Designing a minibinder for a mixed polar and nonpolar sheet

A sheet that exposes greasy and charged side chains side by side poses a chemical problem: a binder must cover the nonpolar patches without stripping water from charges it cannot pair. Our target, a bacterial DUF1249 domain-containing protein, presents such a surface, bordered by loops.

Target sequence: MPHRFDISRIIALLKKNPLTSKVEILTLDEIERRGFYKLRCTLISSKYKLDIKYIKTENDFLYSYQLYANRDVARWDNEPHYPNLRNYPHHYHYKENVSASEFSGEPIEDIKKVFSLVSEIIDSI

Starting binder, a 93-residue minibinder: NDDRKYHERGWDIRYSFFLVLREAEKIFNYLNKKHDNSKKAKKIRKFAEFVIKFVESLKERFKKNSPKMSKGEIKKMFKILRFLRRILIRLLR

Predicted structure:
Amino acid sequence: MPHRFDISRIIALLKKNPLTSKVEILTLDEIERRGFYKLRCTLISSKYKLDIKYIKTENDFLYSYQLYANRDVARWDNEPHYPNLRNYPHHYHYKENVSASEFSGEPIEDIKKVFSLVSEIIDSI
Amino acid sequence: NDDRKYHERGWDIRYSFFLVLREAEKIFNYLNKKHDNSKKAKKIRKFAEFVIKFVESLKERFKKNSPKMSKGEIKKMFKILRFLRRILIRLLR
Repeated sequence: MPHRFDISRIIALLKKNPLTSKVEILTLDEIERRGFYKLRCTLISSKYKLDIKYIKTENDFLYSYQLYANRDVARWDNEPHYPNLRNYPHHYHYKENVSASEFSGEPIEDIKKVFSLVSEIIDSI
Repeated sequence: NDDRKYHERGWDIRYSFFLVLREAEKIFNYLNKKHDNSKKAKKIRKFAEFVIKFVESLKERFKKNSPKMSKGEIKKMFKILRFLRRILIRLLR
């Protein structure tokens, strides 16, 4: 569970990134200490989008960072499906494979890692 | 491999959990603001509490079993959640 979840700070961080062309708020739904969030970040190439999702409850925090164009490209998420990977439940889907990811689950920290990796992926295509 | 479509379905069901819990919270907030302690209000509170416990139980079952759940099981879960949400919304009217 991130200690200081702040959707406004997350949106500001996304807008500041040089790869970002546009940030859309698709869902922002909060009550008490619960929240469901869905953002879409259109990248400067306009071909690629990064869909960012969070669900926050008293006991759970789930995230999903999905990079795609016409097809899926990469995804980072923490759904507990791969208990044998290092740094469980964090994992990374790329090129039909699932591997360990070094994410902490803290959105500000992890978004910086996502954009670094997205830059590398886009440059390699 | 349409991995994103399966991932999106999982997030849709989680949002459905969230929506039911949100409606239950609205009921508590409304009744507390009104200081309503009638027999009817007590029954409504008990029902909302039951719904919260039931939905938390479904969340745990989904968390444990989601990779193996059939489309039919997921559809049943959606139907139950939609039904509960509709009931809770009606209780505020």

All the structures and binding effects here are computed, and none is measured. The binder's first helix lies across the target's strands, with Trp11 against a patch that includes target Phe36, Ile55 and Leu62. Its second helix reaches the loops bearing target Asp60 and His81. Mutations always refer to the binder, and each mutant is compared with the parent sequence, the best design up to that point.

Once G10V + P67H is in the sequence, predicted affinity is higher. Gly10 has no lasting contact, whereas Val10 grazes target Glu79. His67 rests against target His81, as the proline did. The contacts change little, but glycine and proline are both poor helix formers, so steadier helices may be the reason. Both mutations are carried forward.

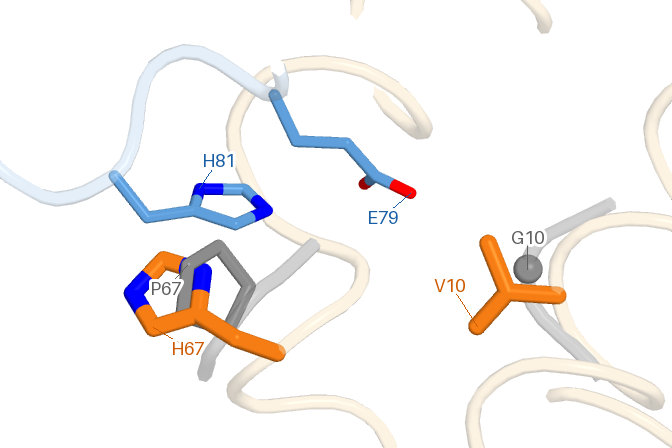
G10V + P67H near target Glu79 and His81, with old side chains in gray, new ones in orange and target residues in blue. Throughout, dashed lines are the polar contacts of just the one model drawn; the text goes by what most predictions agree on, which may be fewer bonds.

For D3E + L19I + E56S, the direction of predicted binding is upward. Glu3 stays near the like charge of target Asp72 and, in this model, lacks the salt bridge Asp3 made to target Arg75. Ile19 loses a faint touch on target Asp29, and Ser56 gives up a salt bridge to target Arg34. Binder Phe18 gains contact with target Ile55, but the contacts do not really explain the improvement. All three mutations join the parent sequence.

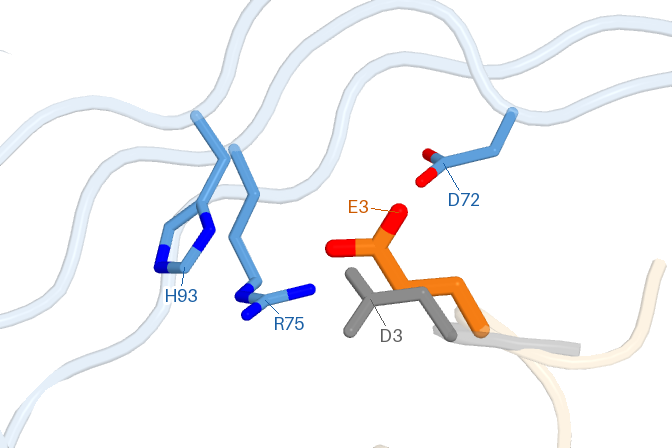
D3E with target Asp72, Arg75 and His93.

In silico, H7K + K63M should lower affinity greatly. His7 hydrogen-bonds to target Ser64 and leans on target Arg75, while Lys63 pairs with target Asp60 and lies along target Leu62 and Pro80. The mutant cannot be placed reliably on the target. Lysine beside Arg75 may be repelled, and methionine cannot form a salt bridge. We keep the parent sequence.

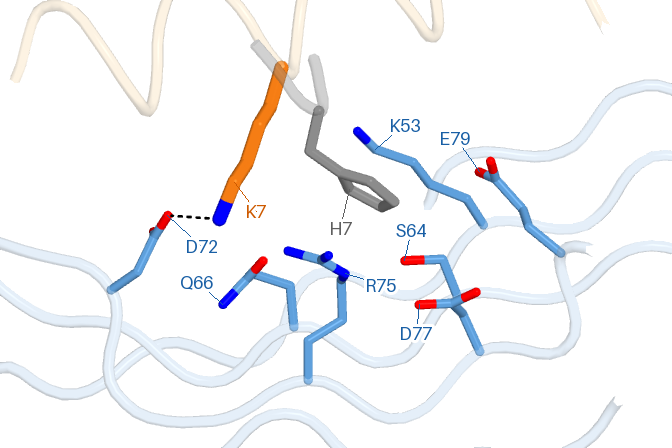
H7K with target Ser64, Arg75, Asp77 and Glu79.

Next comes E8P + R22K, predicted to bind far more loosely than the parent sequence. Glu8 bridges to target Lys38 and Lys53, and Arg22 to target Asp29; with the mutations, no trustworthy binding arrangement emerges. Proline is the likelier cause, since it removes a charge and disrupts helical hydrogen bonding, whereas lysine preserves arginine's charge. Neither is retained.

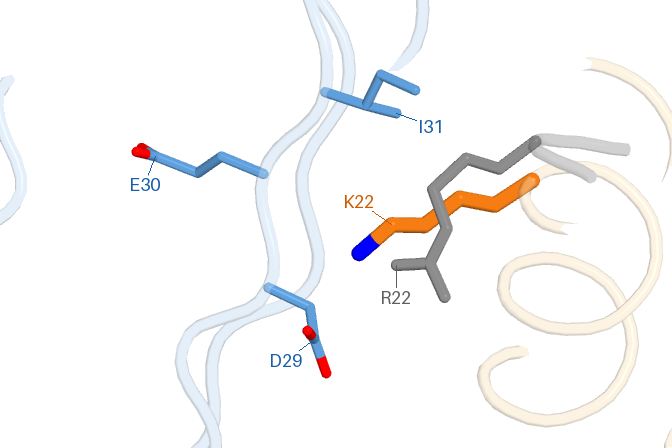
R22K with target Asp29, Glu30 and Ile31.

With W11R + K63L in place, predicted affinity is much lower. Trp11 covers target Phe36, Lys53, Tyr54, Ile55, Leu62, Tyr63 and Ser64. Arg11 instead sits near the positive charges of target Lys53 and Arg75, Leu63 holds no contact, and the binder docks differently. A cation seems ill suited to replace this broad ring, though losing Lys63 may also contribute. The mutant is discarded.

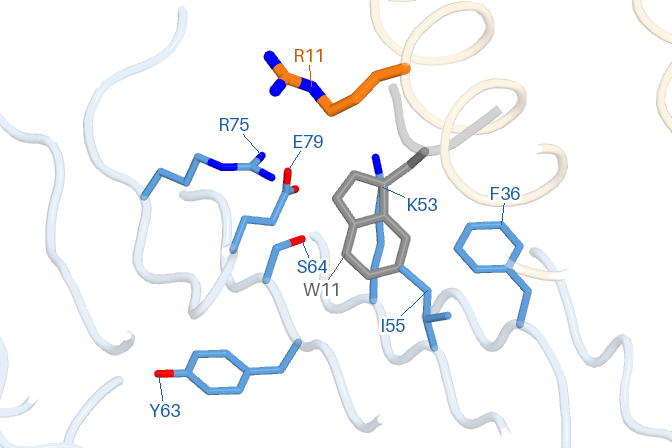
W11R with target Phe36, Lys53, Ile55 and Arg75.

For H7W + R22K, predicted binding moves upward. Trp7 keeps the hydrogen bond to target Ser64 and the contact with Arg75, and its larger ring also lies against target Asp77 and Glu79. Lys22 reproduces arginine's salt bridge to target Asp29 and its contact with Ile31. Binder Ser66 loses hydrogen bonds to target Glu79 and His81. Wider coverage by tryptophan plausibly explains the gain, although it is not tested alone. This becomes the parent sequence.

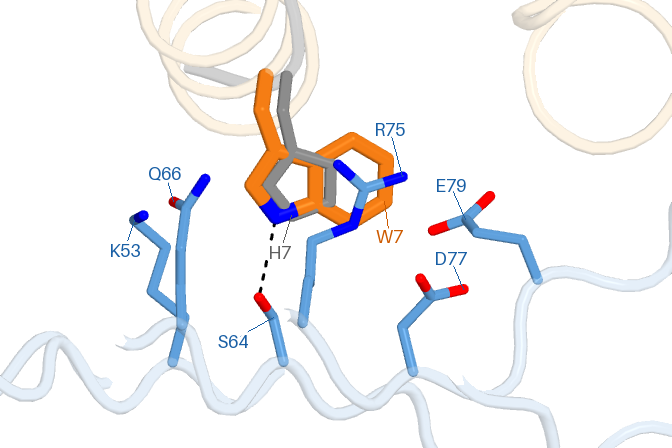
H7W with target Ser64, Arg75, Asp77 and Glu79.

By computation, W7H + R14Y + E60R should leave affinity about the same. His7 covers less surface than tryptophan. Tyr14 replaces Arg14's salt bridge to target Glu79 with a hydrogen bond, Arg60 removes a like-charge approach to target Asp60, and binder Ser66 regains its hydrogen bonds. Gains and losses may cancel, and the parent sequence stands.

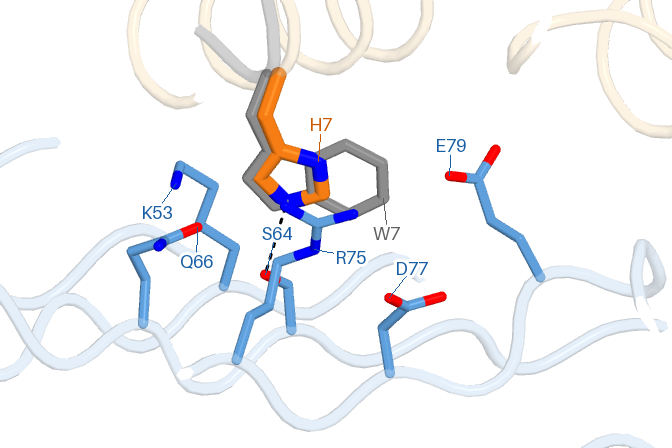
W7H with target Ser64, Arg75, Asp77 and Glu79.

The mutant E60R + K63A + S66N is expected to be a looser binder. Ala63 retains the backbone hydrogen bond to target His81, which needs no side chain, but loses lysine's salt bridge and its contacts with target Leu62 and Pro80. Asn66 hydrogen-bonds to target Glu79 and Arg60 finds no partner, which apparently does not compensate. These mutations are dropped.

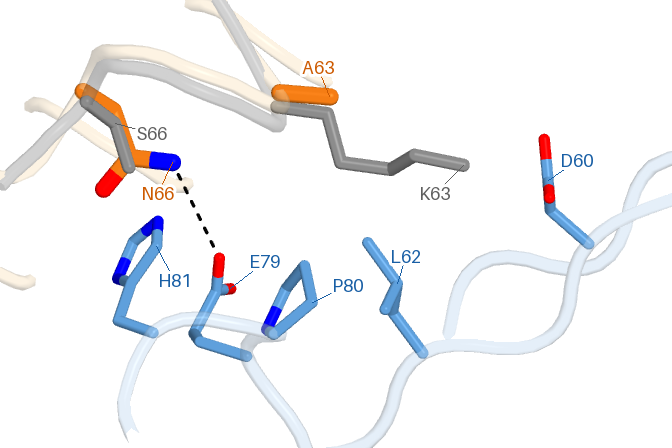
K63A + S66N with target Asp60, Leu62, Glu79, Pro80 and His81.

Once R14Y + E25I + N65R is introduced, modelled affinity falls. Tyr14 lies against target Phe36, Ile55, Thr57 and Leu62, with no bond to Glu79. Ile25 trades a salt bridge to target Arg34 for contact with Ile31, Arg65 loses a faint touch on target His81, and the binder shifts. Added nonpolar contact may not repay the lost ion pairs. The parent sequence is kept.

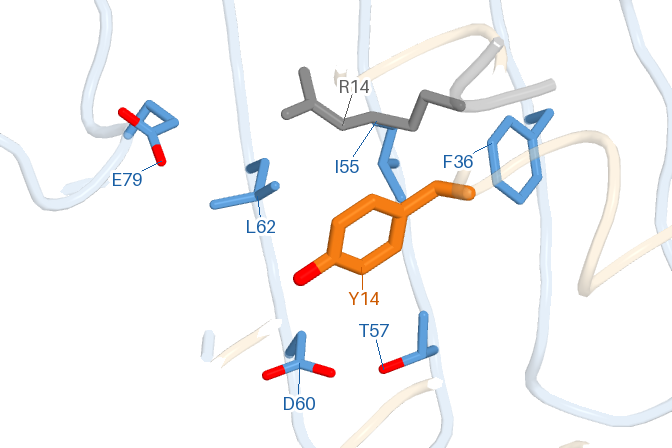
R14Y with target Phe36, Ile55, Thr57, Leu62 and Glu79.

For R14Y + S66N, the predicted direction is steeply downward. Tyr14 again settles toward target Phe36 and Thr57, leaving Glu79 without the arginine's charge. Asn66 rests on target Pro80, and binder Arg4 loses its hydrogen bond to target Tyr68 while gaining a salt bridge to Asp72. The lost link to Glu79 is a plausible cause. Neither mutation is kept.

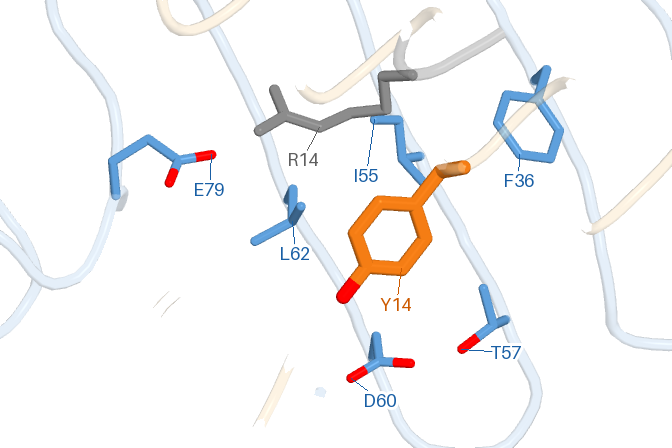
R14Y with target Phe36, Ile55, Thr57, Leu62 and Glu79.

In silico, R14Y + K59L + E60R should not appreciably alter affinity. Here Tyr14 hydrogen-bonds to target Glu79 while staying against Ile55 and Leu62, and binder Ser66 also bonds to Glu79. Leu59 and Arg60 only brush the target around Asp60. Tyrosine may substitute for arginine when it reaches that carboxylate. The parent sequence remains.

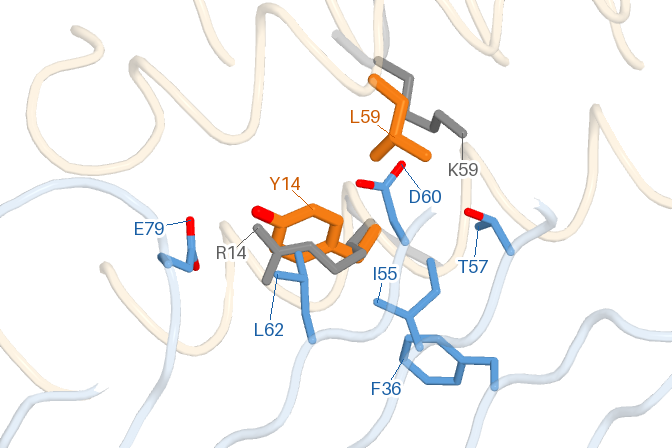
R14Y + K59L with target Ile55, Thr57, Asp60, Leu62 and Glu79.

Now consider W11F + K63L + N65Q, predicted to be a far looser binder. No dependable complex is obtained, so there are no new contacts to read. Phenylalanine may be too small for the patch Trp11 covers, but leucine also removes the salt bridge from Lys63 to target Asp60, and the effects cannot be separated. The mutant is set aside.

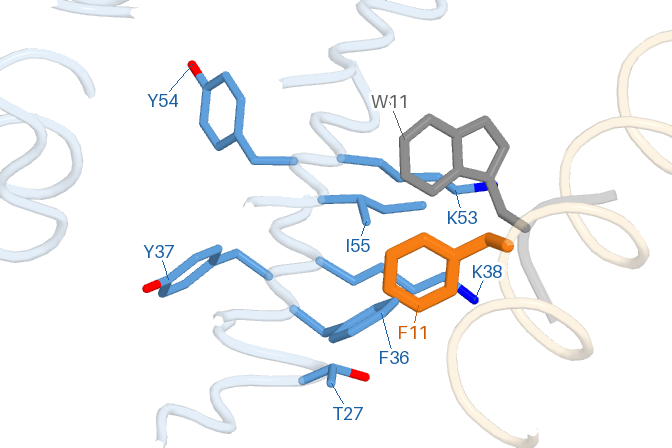
W11F with target Phe36, Lys53, Tyr54 and Ile55.

With F18W + K22H + H67T in the sequence, expected affinity is much lower. Phe18 normally fits against target Asp29, Arg34, Gly35, Phe36 and Ile55, Lys22 pairs with Asp29, and His67 hydrogen-bonds to target His81. The mutant's position is too uncertain to interpret. Tryptophan may crowd the shallow spot over Gly35, and mostly neutral histidine is a poor partner for aspartate. None is carried forward.

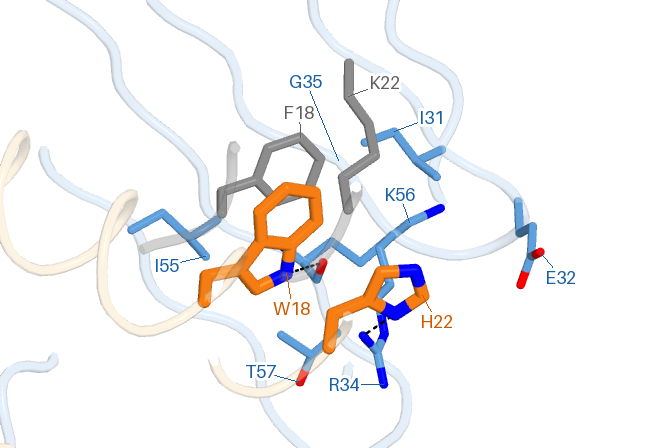
F18W + K22H with target Ile31, Arg34, Gly35 and Ile55.

For R14Y + E60R, computed binding goes sharply downward. Tyr14 touches target Ile55 and Leu62 but misses Glu79, and Arg60 has no steady partner. Adding either W7H or K59L to this same pair gives roughly the parent's predicted affinity, and in both cases tyrosine bonds to Glu79. That pattern suggests the polar link matters, and that the value of a mutation depends on its background. We keep the parent sequence.

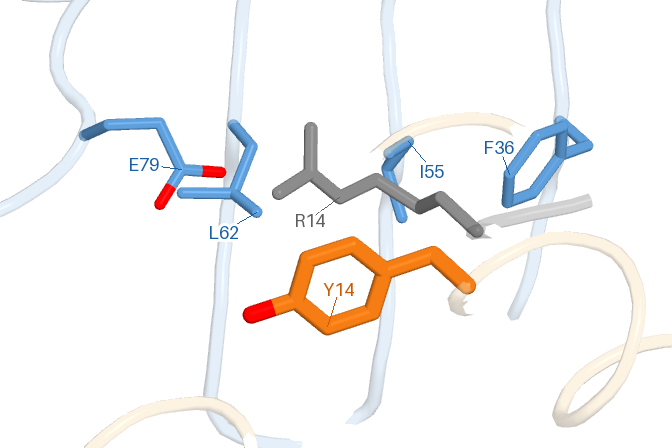
R14Y with target Phe36, Ile55, Leu62 and Glu79.

According to the model, E60F + K63Y should lower affinity. Phe60 removes the like charge near target Asp60 but makes no contact. Tyr63 keeps target Leu62 and the backbone bond to His81, yet loses Asp60 and Pro80, while binder Arg14 slips off target Ile55. A ring seems unable to replace lysine's chain and charge together. The mutations are not retained.

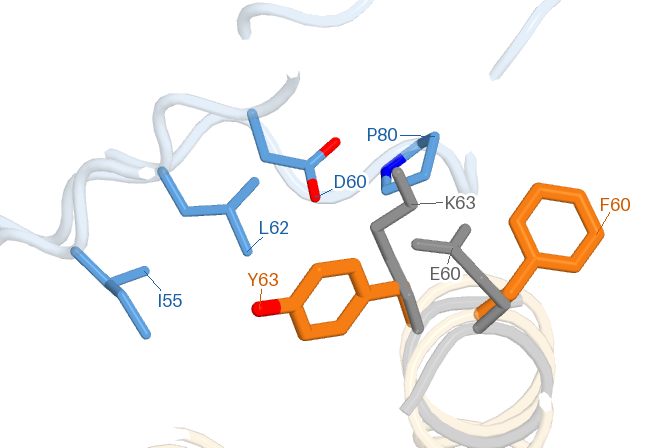
E60F + K63Y with target Ile55, Asp60, Leu62 and Pro80.

The mutant E25W + N65Q + S66N is predicted to bind far less tightly. Trp25 forfeits the salt bridge to target Arg34 and finds no replacement. Gln65 makes no lasting contact, and Asn66 only grazes target His81. Binder Trp7 and Arg4 also lose their hydrogen bonds to target Ser64 and Tyr68, so the damage may spread along the helix. The parent sequence stays.

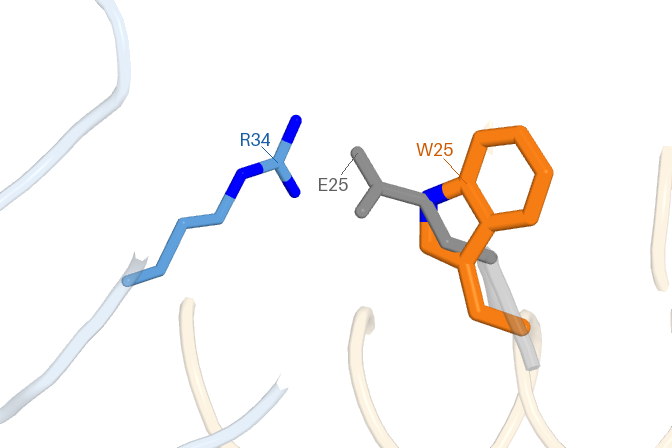
E25W with target Arg34.

The best design overall therefore carries D3E + H7W + G10V + L19I + R22K + E56S + P67H. It is predicted to bind far better than the start, with a confidently modelled interface in which Glu3 does pair with target Arg75.

Final sequence: NDERKYWERVWDIRYSFFIVLKEAEKIFNYLNKKHDNSKKAKKIRKFAEFVIKFVSSLKERFKKNSHKMSKGEIKKMFKILRFLRRILIRLLR

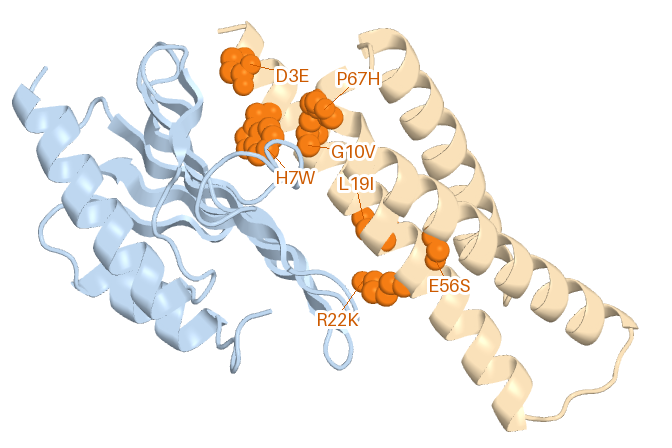
The final complex, with the target in pale blue, the binder in pale orange and side chains that differ from the start as orange spheres.

The predictions favor an aromatic stripe along the binder's first helix: Trp11 over target Phe36, Ile55 and Leu62, Phe18 over target Gly35, Tyr15 hydrogen-bonded to target Asp29, and at position 7 a ring that can bond to target Ser64.

Around that stripe they favor complementary charges. Binder Glu8 meets target Lys38 and Lys53, Arg14 meets target Glu79, lysine or arginine at 22 meets target Asp29, and Glu25 meets target Arg34. On the second helix, Lys63 pairs with target Asp60 and His67 rests against target His81; every mutant lacking Lys63 is predicted to bind worse.

They disfavor proline within the first helix, cations at 7 or 11, resized rings at 11 or 18, and trading salt bridges for hydrophobic bulk. Because the mutations come in groups, these preferences are inferences from the overall pattern.